Q: A lone tryptophan sits among the helices, strands and loops of this site. It belongs to the target, a bacterial isopropylmalate/homocitrate/citramalate synthase, or possibly one domain of it.

The target sequence: MKGVEIVKAYYNSFNQKDWQGMLDLLDENIRHESNQGDVRVGKEKFTAFLQKMDESYEETLTDMVFLAEETGTRVAVEFVVNGIYKKGEEGLPEAHGQTYVLPAGAFLEVKDGKITRVTTYYNLTLWIELVSK

The starting antibody Fv: VH: EVQLVESGGGLVQPGGSLRLSCAASGFTSGSPKIHWVRQAPGKGLEWVASINPNLGITSYADSVKGRFTISADTSKNTAYLQMNSLRAEDTAVYYCARDRRVLIFKNNNWIVVGIHYWGQGTLVTVSS VL: DIQMTQSPSSLSASVGDRVTITCRASQSVISYLAWYQQKPGKAPKLLIYSASSLESGVPSRFSGSRSGTDFTLTISSLQPEDFATYYCQQYLKTPLTFGQGTKVEIK

This is the structural model for those sequences.
Amino acid sequence: MKGVEIVKAYYNSFNQKDWQGMLDLLDENIRHESNQGDVRVGKEKFTAFLQKMDESYEETLTDMVFLAEETGTRVAVEFVVNGIYKKGEEGLPEAHGQTYVLPAGAFLEVKDGKITRVTTYYNLTLWIELVSK
Amino acid sequence: EVQLVESGGGLVQPGGSLRLSCAASGFTSGSPKIHWVRQAPGKGLEWVASINPNLGITSYADSVKGRFTISADTSKNTAYLQMNSLRAEDTAVYYCARDRRVLIFKNNNWIVVGIHYWGQGTLVTVSS
Amino acid sequence: DIQMTQSPSSLSASVGDRVTITCRASQSVISYLAWYQQKPGKAPKLLIYSASSLESGVPSRFSGSRSGTDFTLTISSLQPEDFATYYCQQYLKTPLTFGQGTKVEIK
């Protein structure tokens, strides 16, 4: 089975807020990164990330397009994030329940039926503008 | 606890040179941008130069471009401002300053939240 | 270059007054706008970042707001320690630019 099907299941679980469904698709040593941030390694840190995301944001991904190279080990996804900003954090604008629509993407690596890397890309400056009304 | 201490100010004749130093302590992560900001007596704040120590990328105000050089020695946690061809209008208190950065949990990125760390300033007087 | 036009250049006020200082950017800086307080002989102190976010340890009587390219610093009830010069500053891109300052004096 190609990695595309694993990645589709991963993002379907995200849209259903099935955090355990997402975690079940990850390698034990999952590398979780954003386009400029330090790498978070392992399911424990990924679980903490999901808990924070659930608390602070409510996001649904639409217009997803999945691309893979021939071996199916490298997958790219582009999508639109439709979100609600529920709770702030230091460094970001205050949260007042603002909605936002934001293009984004990710690059993933799949090995032995598990996702081994998720690198998420989005324009943080644009997001700040969208939530700074 | 973050501290910045400038040194190297003094009296210099027009056309002369001076090198300012900024020693930093208490920084534990990353190399946020380092800035020099000056303030002429009785005047407002003017940005002079910045460096990203990790990338070596520098930028300068037009008023000092070609005359001033900002540099950093990360092993000594020190930034420098080499000032050449000094003019009377360069007379000012020179502050070393650094961005505060916070790690945003949203995407595990550092974001700049303004210039929080300032030294005490060092006076440069350019007169004959 | 992004010019920051700050007004007024000075004002006189009494303890307890509501004080408003404005700053206009010549082009959009999004919310990459900071406010600083400076007392004579001292380095500037960061009060507000991201247009409206209060820096840790800064009293809640200080607030910032944005409307397009217009930014406002408000002191809801002026205190004796608030007599100082205030600067806005954009930090979206170099050259970093400051407003010319607003001196707040006791009446």

HC and LC mark the antibody's heavy and light chains, each numbered sequentially. What do the comparisons rest on?

A: Every structure and outcome is computed from a prediction of the interface, not measured. Each design is compared with the reference, which is the starting antibody until a better design replaces it.

Q: Could HC Val102His, HC Asn108Glu, HC Ile111Phe and LC Ser31Gly together cost the binder some of its grip?

A: Yes, the predicted grip loosens. In the reference's CDR-H3, HC Val102 and Ile111 rest on target Glu90 and Gly91, while HC Asn108 hydrogen-bonds to the backbone of target Asp38. LC Ser31 hydrogen-bonds to target Ser132. The variant has no reliable placement, and no single change can be blamed.

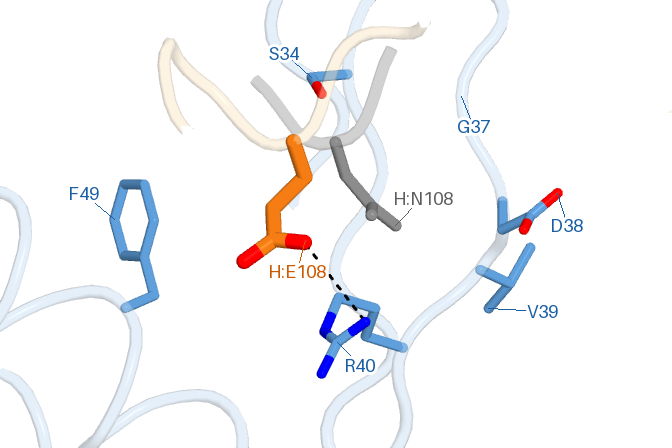
HC Asn108Glu near target Asp38 and Arg40, with the old side chain gray, the new one orange and target residues blue. Here and below, any dashes link polar atoms that lie close in one sampled model; only those that persist from model to model count as bonds in the text.

Q: Is the HC Lys106Glu, HC Asn107Trp variant going to bind worse?

A: Yes, worse, as modelled. HC Lys106 lies against target Tyr57, Leu92, Tyr122 and that tryptophan, Trp127; HC Asn107 touches target Ser34 and Tyr122. The new arrangement is uncertain. Glutamate reverses the charge and shortens the carbon chain available to those rings, while tryptophan adds bulk next door, so either could be responsible.

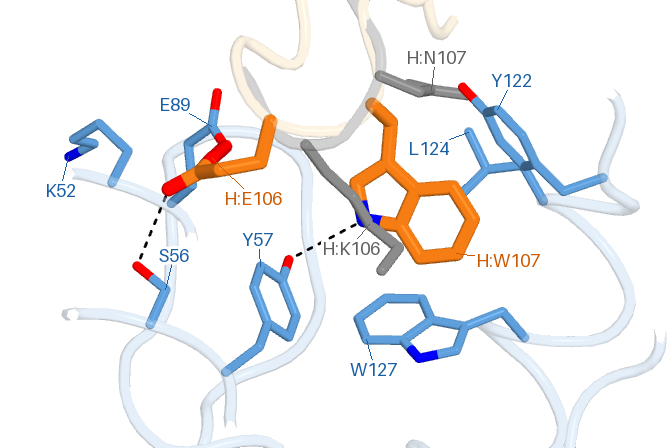
HC Lys106Glu and Asn107Trp near target Tyr57, Tyr122 and Trp127.

Q: Rate HC Phe105Glu: helps, hurts, or neutral?

A: It hurts predicted binding. The HC Phe105 ring sits against target Ala48, Phe49 and Lys52, and its backbone hydrogen-bonds to target Glu89. Losing that nonpolar cover may matter in this version of the loop, though the variant's pose is too doubtful to tell.

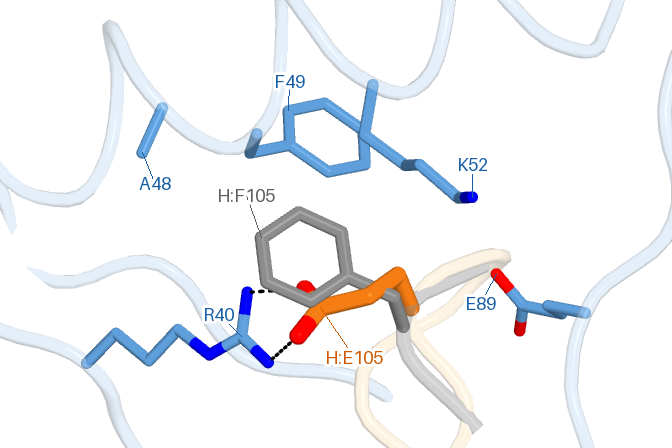
HC Phe105Glu near target Ala48, Phe49 and Lys52.

Q: Tell me whether HC Asn108Tyr affects binding.

A: It seems to: predicted binding weakens. HC Asn108 leans on target Arg40 and holds the target Asp38 backbone through both its own backbone and its side chain. A long, rigid ring may fit that space poorly, but no dependable pose emerges.

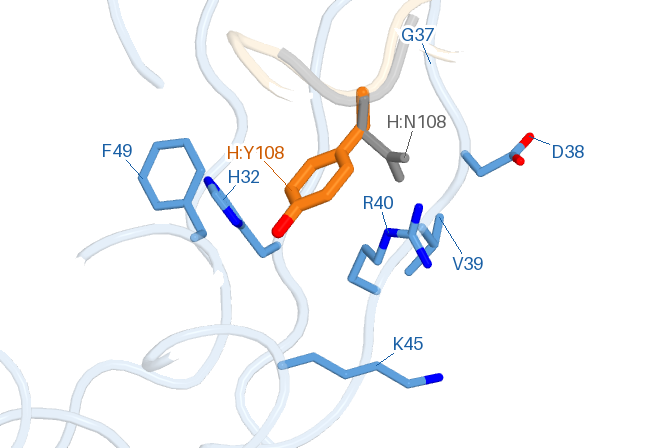
HC Asn108Tyr near target His32, Asp38 and Arg40.

Q: Estimate whether HC Phe105Leu improves, impairs, or maintains binding.

A: It likely impairs it, by the prediction. Leucine keeps a nonpolar side chain for target Ala48, Phe49 and Lys52, yet the complex becomes uncertain. Hydrophobicity alone apparently cannot replace the ring in this reference.

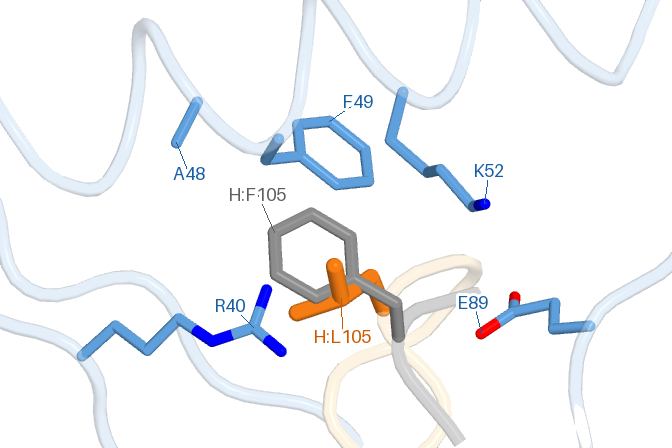
HC Phe105Leu near target Ala48, Phe49 and Lys52.

Q: Could HC Asn108Ser cost the binder some grip?

A: Yes, the computed grip loosens, with no trustworthy pose. Serine is polar but shorter, so it may miss the side-chain hydrogen bond to target Asp38 while offering little packing in exchange.

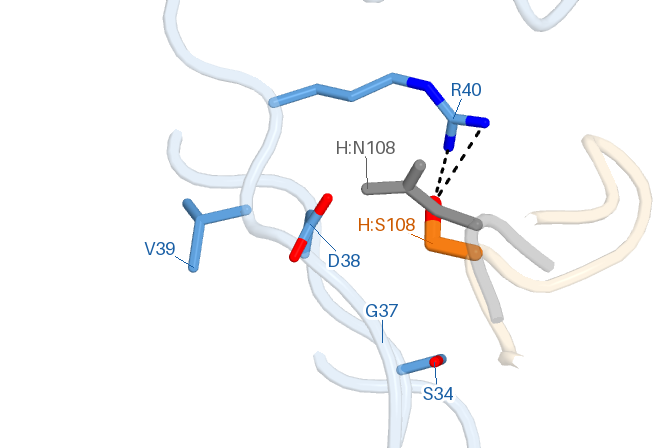
HC Asn108Ser near target Gly37, Asp38 and Arg40.

Q: Is the HC Phe105Glu, HC Asn109Gly variant going to bind worse?

A: No, it is predicted to bind better, and becomes the reference. HC Glu105 forms a salt bridge with target Arg40, touches target Lys52 and Glu89, and makes backbone hydrogen bonds to Arg40 and Glu89. HC Asn109 lay against target Gln36 and Gly37; the glycine only grazes Gly37. Since the glutamate alone fared worse, glycine makes the difference, perhaps by letting the loop bend more freely.

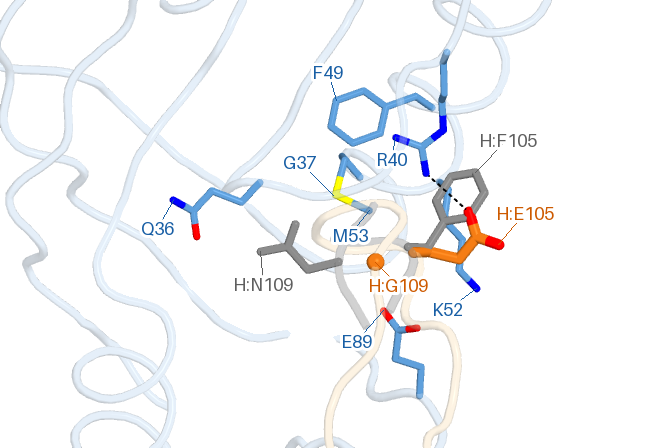
HC Phe105Glu and Asn109Gly near target Gln36, Gly37, Arg40 and Lys52.

Q: Rate HC Asn107Ala: helps, hurts, or neutral?

A: It hurts badly in the prediction. HC Asn107 rests on target Ser34 in this reference, and trimming it to a methyl group leaves the binder without a credible placement. That modest contact doesn't explain so large a loss.

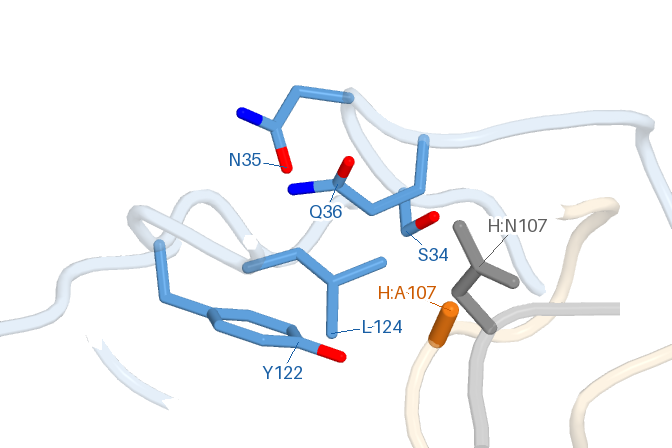
HC Asn107Ala near target Ser34, Gln36 and Tyr122.

Q: Tell me whether HC Glu105Phe affects binding.

A: It doesn't appear to: predicted binding is about the same, and the reference keeps glutamate. The ring gives up the salt bridge but packs against target Arg40, Ala48, Phe49 and Lys52, and the backbone hydrogen bonds survive. Packing and charge pairing seem to trade evenly. This design differs from the start only by HC Asn109Gly, which points to the glycine as the source of the earlier gain.

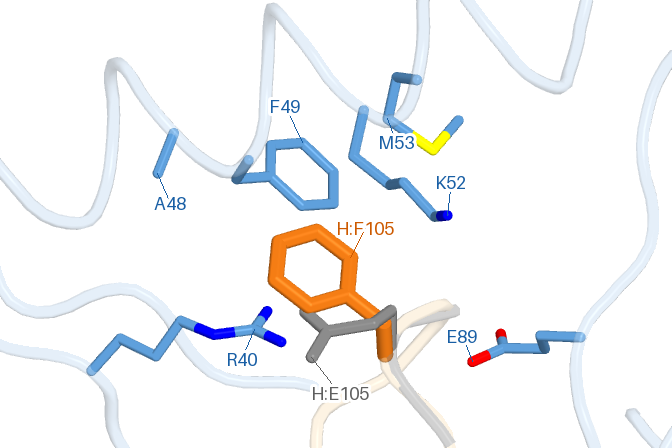
HC Glu105Phe near target Arg40, Phe49 and Lys52.

Q: Estimate whether HC Val113Thr with LC Tyr32Ser improves, impairs, or maintains binding.

A: It likely impairs it severely, as computed. HC Val113 only brushes target Gly91, and LC Tyr32 only brushes target Thr125 and Ile128, so the contacts offer little explanation. Both changes remove nonpolar surface that might support the antibody's own loops, but the variant's pose is unresolved.

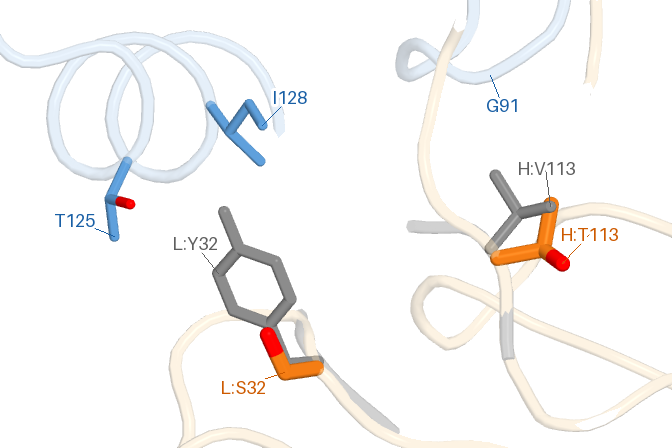
LC Tyr32Ser and HC Val113Thr, laid onto the reference's pose, near target Gly91, Thr125 and Ile128.

Q: Could HC Asn108Lys with LC Ile30Leu cost the binder some grip?

A: Yes, the predicted grip loosens sharply, and the placement becomes unreliable. Lysine replaces the amide that bonds to target Asp38 and may bring a positive charge close to target Arg40. Leucine reshapes the side chain with which LC Ile30 meets target Glu129. Their effects can't be separated.

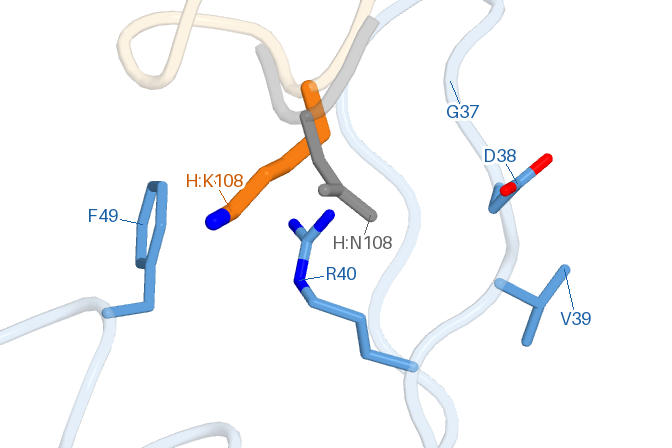
HC Asn108Lys near target Asp38, Arg40 and Phe49.

Q: Is the variant with HC Ile104Leu, HC Glu105Thr, HC Ile111Val and LC Ser50Trp going to bind worse?

A: Yes, far worse in the prediction. Threonine cannot make HC Glu105's salt bridge with target Arg40. HC Ile104, against target Glu89 and Leu92, changes shape; HC Ile111, against target Gly91, shrinks; and LC Ser50, barely reaching that glycine, becomes bulky. With no convincing pose, any of these could contribute.

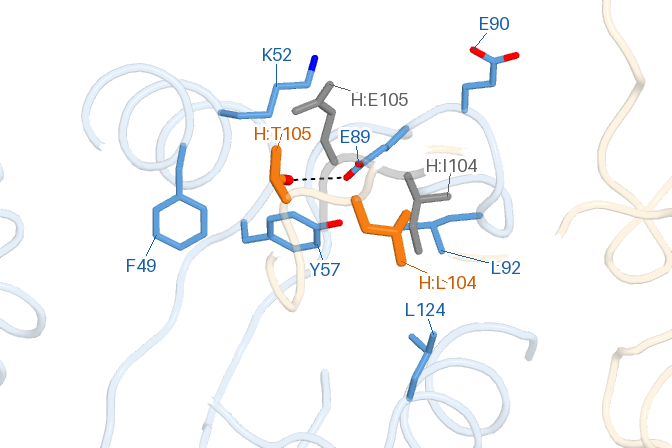
HC Glu105Thr and Ile104Leu near target Lys52, Glu89 and Leu92.

Q: Rate HC Leu103Tyr, HC Asn107Ala, HC Asn108Leu and LC Tyr32Phe together: helps, hurts, or neutral?

A: The set helps predicted binding, and all of it enters the reference. HC Leu103 hardly reached target Glu89, whereas the tyrosine hydrogen-bonds to target Asp38 and Arg40. HC Leu108 loses asparagine's side-chain hydrogen bond but keeps the backbone pairing with Asp38, and packs against target His32, Glu33, Ser34 and Phe49. HC Ala107 makes a backbone hydrogen bond to Ser34 and touches target Leu124. LC Phe32 settles against target Ile128, which the tyrosine only skimmed.

Nearby, HC Glu105 gains target Phe49, and HC Ile104 loses target Glu89. HC Lys106 gives up packing on target Leu92 and Tyr122 but gains a salt bridge with target Glu59. The loop seems to reseat, which may be why an alanine that hurt alone is accepted here. No one change can take the credit.

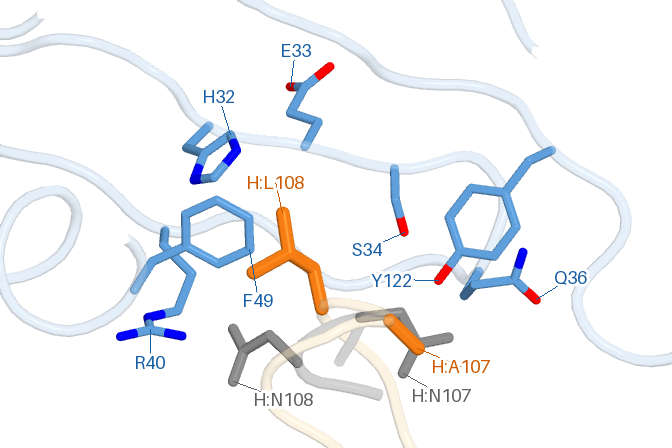
HC Asn108Leu and Asn107Ala near target His32, Glu33, Ser34 and Phe49.

Q: Tell me whether LC Ser31Ile affects binding.

A: It seems to: predicted binding improves greatly, making this the reference. In CDR-L1, the serine had only a marginal contact with target Ser132. Isoleucine packs against target Pro93 and Ile128, and its branched hydrocarbon plausibly covers nonpolar surface that serine left open. HC Leu108 also gains a backbone hydrogen bond to target Ser34.

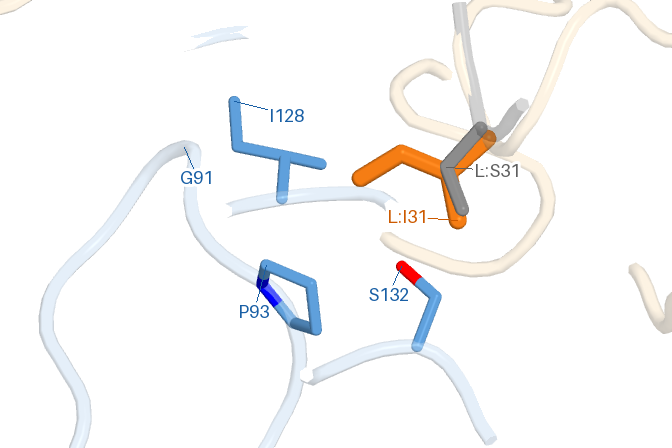
LC Ser31Ile near target Pro93, Ile128 and Ser132.

Q: Estimate whether HC Tyr103Pro, HC Ile104Thr, HC Lys106Val and LC Tyr49Val together improve, impair, or maintain binding.

A: They likely impair it heavily, as modelled. HC Pro103 loses the hydrogen bonds to target Asp38 and Arg40. HC Thr104 trades packing on target Leu92 for a hydrogen bond to target Glu89. HC Val106 keeps target Tyr57 and the backbone bond to target Tyr122, but loses target Met53, Trp127 and the Glu59 salt bridge. In the framework, LC Val49 loses tyrosine's hydrogen bond to target Glu90.

HC Trp110 gains a hydrogen bond to target Asp38, while HC Glu105 and Ala107 slip off target Phe49 and Leu124. The smaller side chains apparently surrender more than they recover.

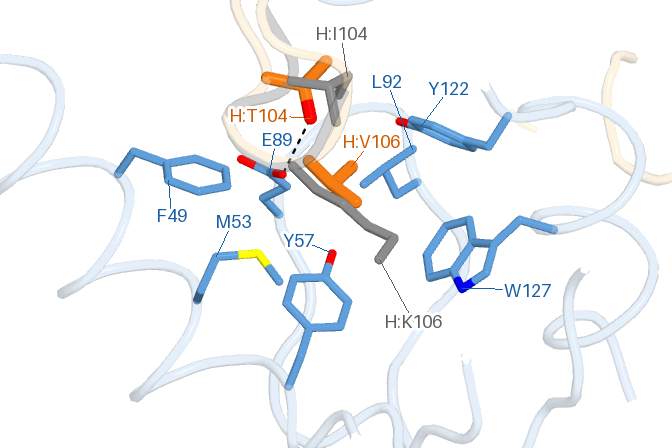
HC Lys106Val and Ile104Thr near target Met53, Tyr57, Leu92 and Trp127.

Q: Which design comes out best overall?

A: The reference that gained LC Ser31Ile, which is predicted to bind far better than the start, with a confident interface. It also carries HC Leu103Tyr, Phe105Glu, Asn107Ala, Asn108Leu and Asn109Gly, and LC Tyr32Phe.

Its sequence: VH: EVQLVESGGGLVQPGGSLRLSCAASGFTSGSPKIHWVRQAPGKGLEWVASINPNLGITSYADSVKGRFTISADTSKNTAYLQMNSLRAEDTAVYYCARDRRVYIEKALGWIVVGIHYWGQGTLVTVSS VL: DIQMTQSPSSLSASVGDRVTITCRASQSVIIFLAWYQQKPGKAPKLLIYSASSLESGVPSRFSGSRSGTDFTLTISSLQPEDFATYYCQQYLKTPLTFGQGTKVEIK

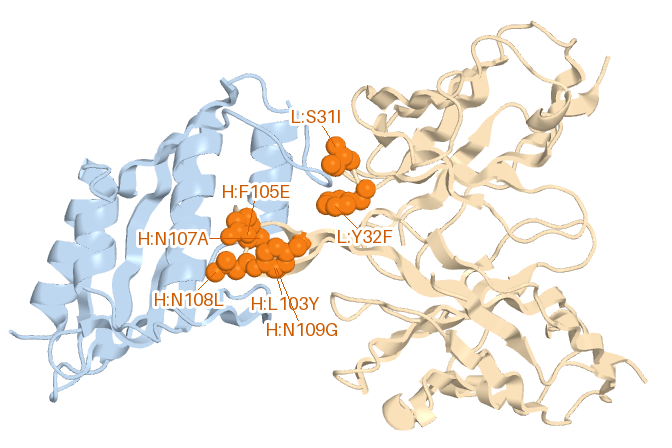
The final complex, with the target pale blue, the binder pale orange and side chains that differ from the start as orange spheres.

Q: What does this target want from a binder?

A: The predictions favor a CDR-H3 that pairs its backbone with target Ser34 and Asp38, with glycine at HC 109. They favor a long, positive side chain at HC 106, lying along target Met53, Tyr57 and Trp127 and reaching Glu59. HC 105 can be glutamate for target Arg40 or, in the one comparison with glycine present, phenylalanine. HC Tyr103, Ala107 and Leu108 are favored as a set with LC Phe32.

Nonpolar LC residues at 30 to 32 suit the patch around target Ile128, with isoleucine at LC 31 the clearest single gain. At the target's loop, HC Arg100 and LC Tyr49 supply polar partners for Glu90, while HC Ile104 covers Leu92.

The predictions disfavor tyrosine or serine at HC 108 and leucine or glutamate at HC 105 in the starting loop, as well as alanine at HC 107 without its companions. Charged residues at HC 108 and replacements of HC Lys106 also fare poorly, though they appear only alongside other changes.